# An antibody Fv against a NIPSNAP family protein

The target is a NIPSNAP family protein from the Terrabacteria group, or possibly one domain of it: MQYEIRTYTLADQTATKQYFEVNWSRHIESLKKFQIEVESVFLALENCQVIAICTYPDEVDVLAADKAYMESEEFRSDMKGFSMQAIINVTSAIVKKLK

The starting Fv, with its heavy (H:) and light (L:) chains each numbered sequentially: VH: QVQLVQSGAEVKKPGSSVKVSCKASGGTYRLGRIGWVRQAPGQGLEWVGSVITEFGAANYARKFQGRVTITADKSSNIAYMELTSLRFEDTAVYYCARLNFFPNKKINPKQIQDLNVWGQGTTVTVSS VL: QSALTQPPSASGSPGQSVTISCTGTYNDDGGSNFLSWYQQHAGKVPKLMIFEVNKRASGVPDRFSGSKSGNTASLTVSGLQAEDEADYYCSSTGEDGPLFVFGGGTKLTVL

Predicted starting complex, target first:
Amino acid sequence: MQYEIRTYTLADQTATKQYFEVNWSRHIESLKKFQIEVESVFLALENCQVIAICTYPDEVDVLAADKAYMESEEFRSDMKGFSMQAIINVTSAIVKKLK
Amino acid sequence: QVQLVQSGAEVKKPGSSVKVSCKASGGTYRLGRIGWVRQAPGQGLEWVGSVITEFGAANYARKFQGRVTITADKSSNIAYMELTSLRFEDTAVYYCARLNFFPNKKINPKQIQDLNVWGQGTTVTVSS
Amino acid sequence: QSALTQPPSASGSPGQSVTISCTGTYNDDGGSNFLSWYQQHAGKVPKLMIFEVNKRASGVPDRFSGSKSGNTASLTVSGLQAEDEADYYCSSTGEDGPLFVFGGGTKLTVL
Repeated sequence: MQYEIRTYTLADQTATKQYFEVNWSRHIESLKKFQIEVESVFLALENCQVIAICTYPDEVDVLAADKAYMESEEFRSDMKGFSMQAIINVTSAIVKKLK
Repeated sequence: QVQLVQSGAEVKKPGSSVKVSCKASGGTYRLGRIGWVRQAPGQGLEWVGSVITEFGAANYARKFQGRVTITADKSSNIAYMELTSLRFEDTAVYYCARLNFFPNKKINPKQIQDLNVWGQGTTVTVSS
Repeated sequence: QSALTQPPSASGSPGQSVTISCTGTYNDDGGSNFLSWYQQHAGKVPKLMIFEVNKRASGVPDRFSGSKSGNTASLTVSGLQAEDEADYYCSSTGEDGPLFVFGGGTKLTVL
């Protein structure tokens, strides 16, 4: 199992809350079709960040799986009504889970 | 432990174009925002622009608007900077660098940014 | 115009302290904590030394320190060593997101 922590930095608190509550609820369901499971999604309480923990099967090419999602109708539908310009940065780290 | 490796030196004629690549490695699936900085011989650092590698959303310094295109190929973790209609004054070393964001807890939640990982630089020489 | 002004040069003898100024550290949004310092040795890539005005980047010796008063930020190099001879750039970010502004640079000579 490959674990990834994704950190999304948003332009303001309104966009952060919308991305967390609405768009990530959609992402969770759609990502399953692309071999990407979402373990948890967090809203940072003190800044404009959303944090997602995603998992991929060991044999999956993570970049290829994510590109397939980003090019899909599911992604376009999941992002409907949300301005991509409100996302100012996206980073990730490969991590090991203790438990 | 992100490392940025840039494409090799280029010699170009005035009026042509150059495309410099910046490949990231080091165990991350999402690079974040990659910026481009140039430095003409004997001169200071000059901001060119940046791209969010995840979405391909780019911003350009006013000086370069209309001549620069900054892109990314997410599947290979490569960012590109293309500069067109080259002039003699475009002779410079072009660096890519990763922007780092530090959340601000105050009223303005915009992130503090710095350039903490740099590529080795790509020398572009424009000569006739 | 969001310009950052640095003296073109500075110098000091080994063991002394040198301070490099950077004036105009405000952005259009008034972000006084959005200032960094970079070191560049001749022929080398720039290296981040100080971020958020006064925080040292990883591996940077504590003889490098940053401060700010009003619209002027300062980089102080104490206990000057030969290897500190380099160009130093301040930078800040604009209100329009990830737009950087660099100072003109200061050439530090170790006498």

All structures and binding changes described here are computational predictions, not experimental observations.

1. The H:Pro103 to Leu variant is predicted to bind less tightly than the starting Fv, which remains the working design. In CDR-H3, the proline rests against target Asn47 and Gln49. The variant cannot be placed reliably on the target, but one possibility is that proline's ring holds the loop in a useful shape.

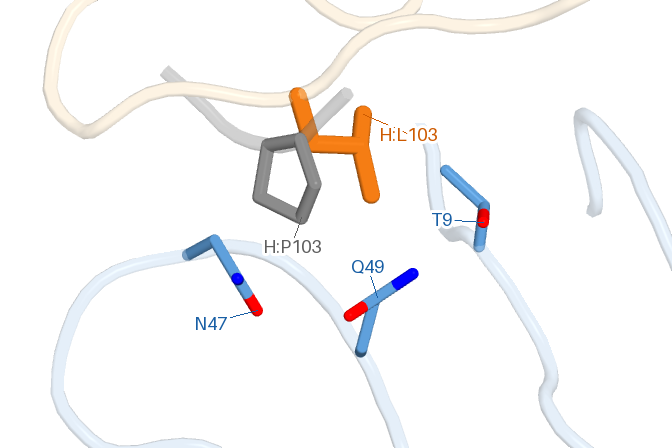
H:Pro103 to Leu, with the old side chain in gray, the new one in orange, and target Thr9, Asn47 and Gln49 in blue. The close-ups each come from a single predicted structure, whose polar contacts are dashed; only those that persist from model to model count as bonds in the text.

2. With H:Ile52 to Thr and H:Phe55 to Gly in place, the Fv is expected to bind far worse. In CDR-H2, the isoleucine touches target Ile88, and the phenylalanine lies against target Met70, Phe75, Met84, Ile87 and Val90. No dependable complex emerges for this candidate. Lost nonpolar surface is a likely cause, though the pair does not show which edit matters.

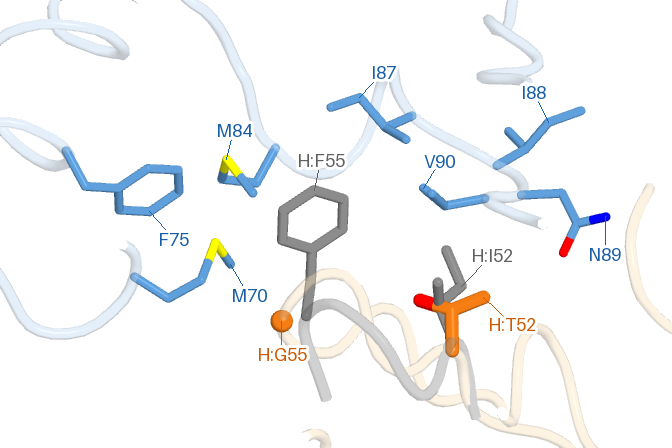
H:Ile52 to Thr and H:Phe55 to Gly, overlaid on the earlier pose near target Met70, Phe75, Met84, Ile87, Ile88 and Val90.

3. Together, H:Tyr29 to Arg and H:Arg30 to Trp make for essentially unchanged predicted binding, and neither is kept. In CDR-H1, H:Tyr29 originally contacts target Val62, Leu63 and Ile94, while H:Arg30 forms salt bridges with target Glu4 and Asp66. The tryptophan finds no steady partner, but the new H:Arg29 takes over those bridges and touches target Leu63. This handover of positive charge may explain the even result.

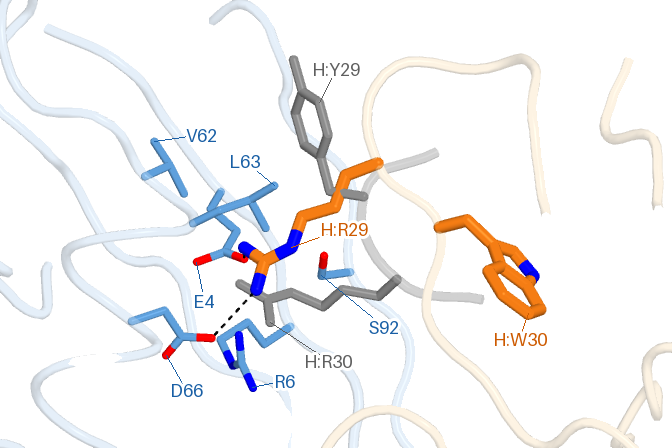
H:Tyr29 to Arg and H:Arg30 to Trp near target Glu4, Arg6, Leu63 and Asp66, with the old binder overlaid on the new pose.

4. The H:Thr28 to Lys candidate binds less tightly than the working design in the prediction. This CDR-H1 threonine hydrogen-bonds to the backbone of target Ser92. Where lysine would sit is uncertain, but its long, flexible side chain probably substitutes poorly for a hydroxyl held close to the main chain.

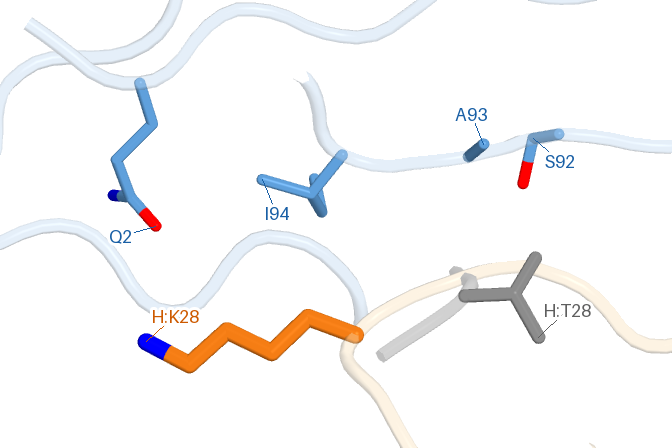
H:Thr28 to Lys beside target Gln2, Ser92, Ala93 and Ile94.

5. With H:Gly32 to Leu, modelled binding is far worse. The glycine, in CDR-H1, makes a backbone-to-backbone hydrogen bond with target Val90. Such a close approach may leave no room for a side chain, although the variant yields no trustworthy structure to confirm a clash.

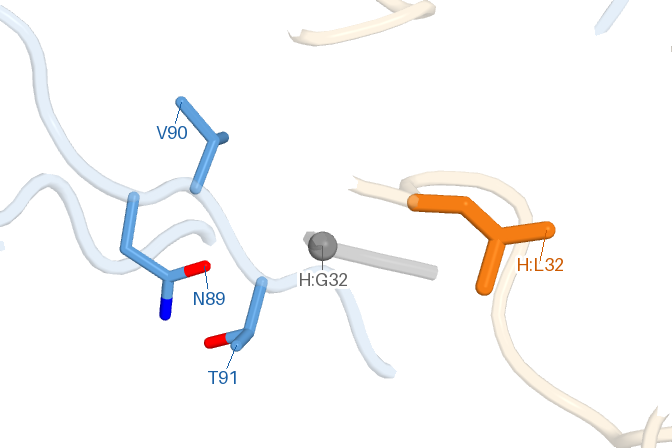
H:Gly32 to Leu beside target Asn89, Val90 and Thr91.

6. Changing H:Thr28 to Asn makes for a worse predicted binder. Asparagine could in principle replace threonine's hydrogen bond to the backbone of target Ser92, but its placement is unresolved. Taken with the lysine result, this suggests that the site needs threonine's particular reach and shape as well as polarity.

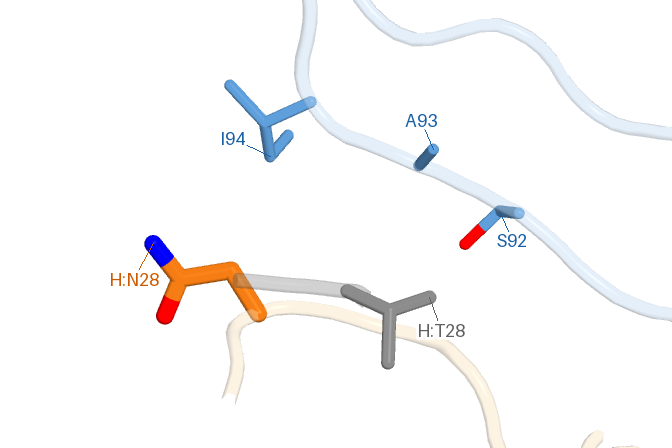
H:Thr28 to Asn beside target Ser92, Ala93 and Ile94.

7. The H:Phe101 to Gln variant is computed to bind less tightly than the working design. The CDR-H3 ring lies against target Ile88 and Asn89. Glutamine's contacts cannot be assigned with confidence, but a flexible amide is presumably a poorer partner for the target's isoleucine than a broad nonpolar face.

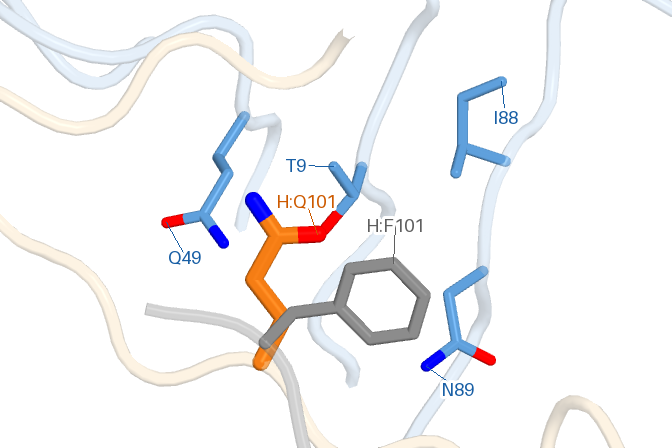
H:Phe101 to Gln near target Thr9, Gln49, Ile88 and Asn89.

8. With H:Phe55 to Gly alone, the Fv is expected to bind far worse. Glycine has nothing to offer the hydrophobic patch of target Met70, Phe75, Met84, Ile87 and Val90, and no reliable binding arrangement is found. This edit is thus sufficient for a large loss like that of candidate 2, pointing to the ring as an anchor. The separate effect of H:Ile52 to Thr stays unknown.

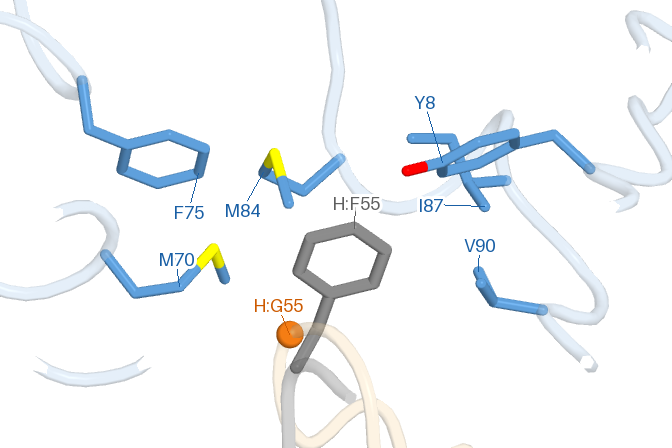
H:Phe55 to Gly, overlaid on the earlier pose among target Tyr8, Met70, Phe75, Met84, Ile87 and Val90.

9. H:Tyr29 to Phe leaves predicted binding about the same, so the starting Fv is still the working design. Without its hydroxyl, the ring trades target Val62, Leu63 and Ile94 for Ser92 and Ala93, and the contacts of neighbouring H:Arg30 rearrange. As in candidate 3, the tyrosine's original contacts appear replaceable.

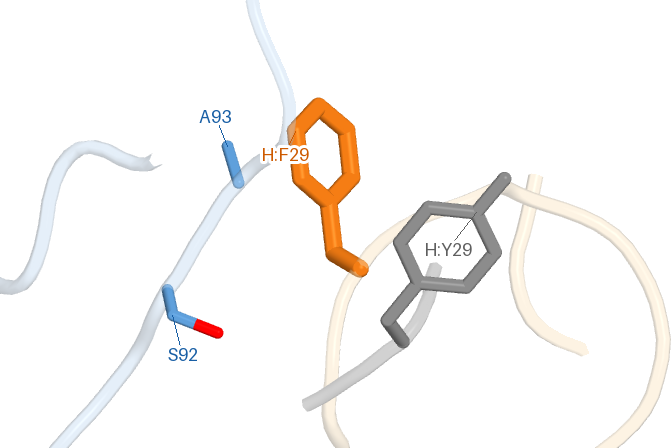
H:Tyr29 to Phe near target Ser92 and Ala93, with the old binder overlaid on the new pose.

10. The H:Glu54 to Phe variant is predicted to bind more tightly and becomes the working design. In CDR-H2, the glutamate lies against target Met70 and Val90, with its negative charge close to that of target Asp66. Phenylalanine keeps those nonpolar contacts and adds target Arg6, while H:Phe55 reaches target Tyr8. The gain probably reflects relief of charge repulsion and a better match to the hydrophobic surroundings.

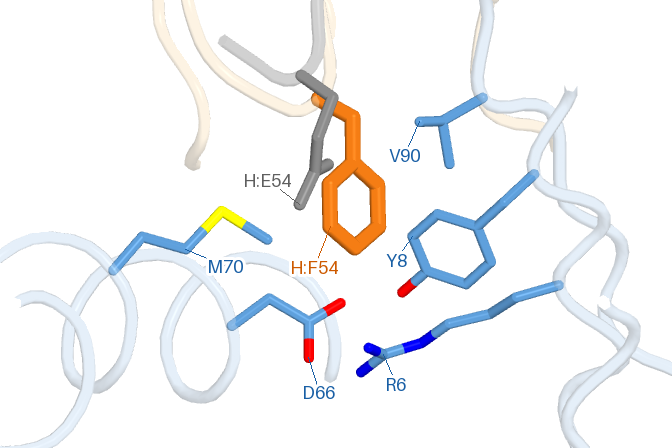
H:Glu54 to Phe among target Arg6, Tyr8, Asp66, Met70 and Val90.

11. With H:Ile52 to Leu added, modelled binding worsens, and the edit is dropped. In the working design, the isoleucine meets target Ile87, Ile88 and Val90. Leucine exchanges target Ile88 for Asn89, and framework residue H:Lys74 loses touch with target Lys67. Since the two side chains are hydrophobic isomers, the position of the branch seems to matter.

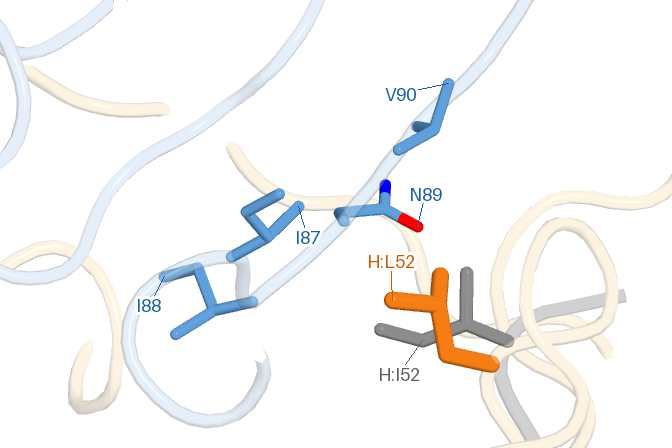
H:Ile52 to Leu beside target Ile87, Ile88, Asn89 and Val90.

12. H:Gln111 to Tyr makes for a better predicted binder and joins H:Phe54 in the working design. Neither residue at this CDR-H3 position holds a steady contact with the target, and the only change elsewhere is that H:Ile52 parts from target Ile88. The contacts do not explain the gain.

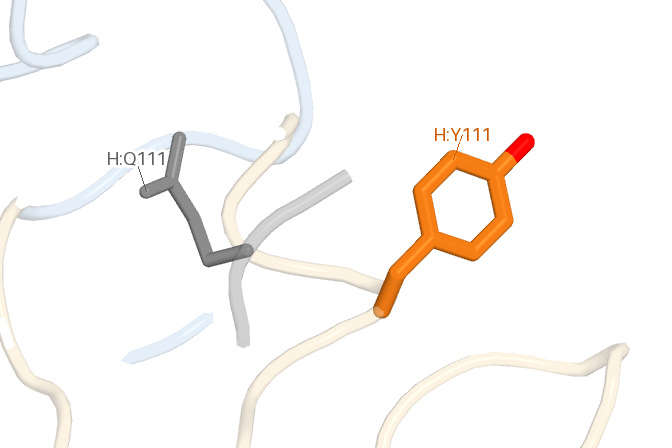
H:Gln111 to Tyr, with the old binder overlaid on the new pose and no target residue near enough to draw.

13. The candidate combining H:Ile52 to Tyr and H:Phe55 to Arg is computed to bind far less tightly than the working design and is set aside. It puts a bulky ring where isoleucine meets target Ile87 and Val90, and a charge where phenylalanine covers the hydrophobic patch. Crowding and the cost of burying a charge are both plausible, but the complex is uncertain and neither edit is tested alone.

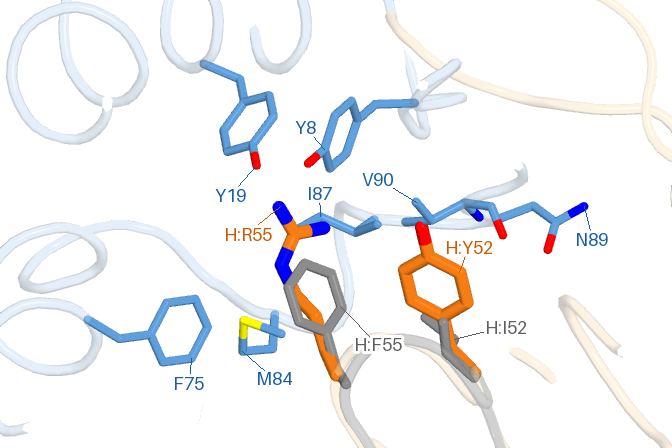
H:Ile52 to Tyr and H:Phe55 to Arg, overlaid on the earlier pose near target Tyr8, Tyr19, Phe75, Met84, Ile87 and Val90.

14. With H:Ile52 to Leu, this time alongside H:Tyr111, the Fv is again expected to bind worse, and isoleucine stays. Leucine keeps the contacts with target Ile87 and Val90 and adds Asn89, while H:Lys74 again loses target Lys67. Here the isoleucine has no contact with target Ile88 to give up, so that loss cannot explain both leucine results. A shape mismatch that shifts the Fv would fit both.

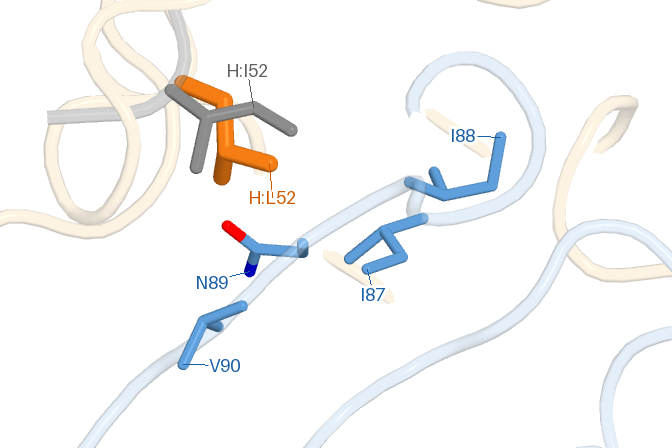
H:Ile52 to Leu in the H:Tyr111 background, beside target Ile87, Ile88, Asn89 and Val90.

15. Together, H:Ala57 to Met and L:Asp96 to Ser make for a better binder in the prediction, and both are kept. In CDR-H2, alanine only grazes target Met84, whereas the longer methionine settles against it. H:Asn59 also gains a hydrogen bond to target Gln85, and H:Arg30 recovers a salt bridge to target Glu4 that had lapsed. In CDR-L3, neither L:Asp96 nor L:Ser96 steadily touches the target. Wider hydrophobic coverage is an attractive explanation, but the credit cannot be divided between the edits.

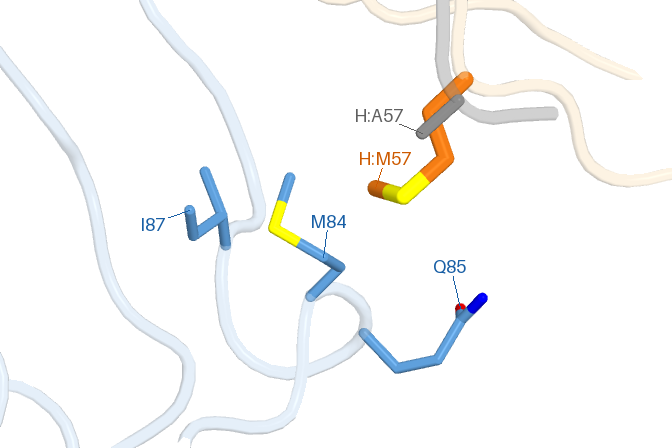
H:Ala57 to Met beside target Met84, Gln85 and Ile87.

The best design overall is candidate 15, which carries H:Glu54 to Phe, H:Ala57 to Met, H:Gln111 to Tyr and L:Asp96 to Ser. It is predicted to bind far better than the starting Fv, with moderate confidence in the modelled interface.

Its sequence: VH: QVQLVQSGAEVKKPGSSVKVSCKASGGTYRLGRIGWVRQAPGQGLEWVGSVITFFGMANYARKFQGRVTITADKSSNIAYMELTSLRFEDTAVYYCARLNFFPNKKINPKYIQDLNVWGQGTTVTVSS VL: QSALTQPPSASGSPGQSVTISCTGTYNDDGGSNFLSWYQQHAGKVPKLMIFEVNKRASGVPDRFSGSKSGNTASLTVSGLQAEDEADYYCSSTGESGPLFVFGGGTKLTVL

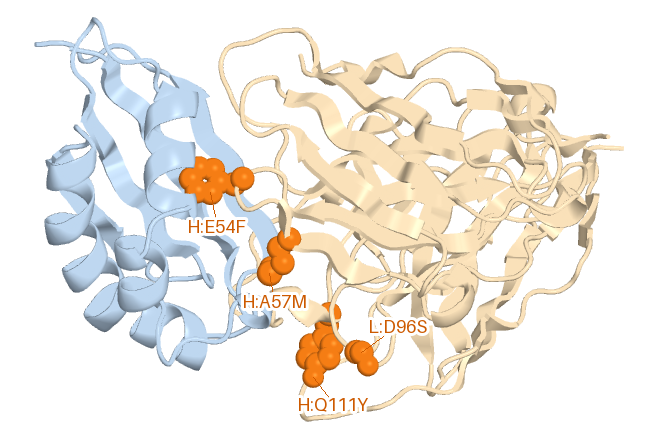
The whole final complex, with the target in pale blue, the binder in pale orange and the side chains that differ from the start as orange spheres.

Against this target, the predictions favor a hydrophobic CDR-H2 fitted to target Met70, Phe75, Met84, Ile87 and Val90. H:Phe55 appears to be the anchor, supported by the β-branched H:Ile52 and by an uncharged ring at H:54, where glutamate would sit near target Asp66. H:Met57 extends this surface, though its benefit is seen only together with L:Ser96. H:Tyr111 is favored for reasons the contacts do not reveal.

Around that core, the predictions favor keeping the aromatic H:Phe101 and rigid H:Pro103, and they are consistent with a role for a CDR-H1 arginine facing target Glu4 and Asp66. They also favor the short, polar H:Thr28 and the minimal H:Gly32, although neither is among the final model's steady contacts. H:29 seems more tolerant. The changes they disfavor most are removing the H:Phe55 ring, bringing bulk and charge into H:52 and H:55 together, and placing a large side chain at H:32. Even leucine at H:52 weakens predicted binding, so hydrophobic residues here appear to need a matching shape as well.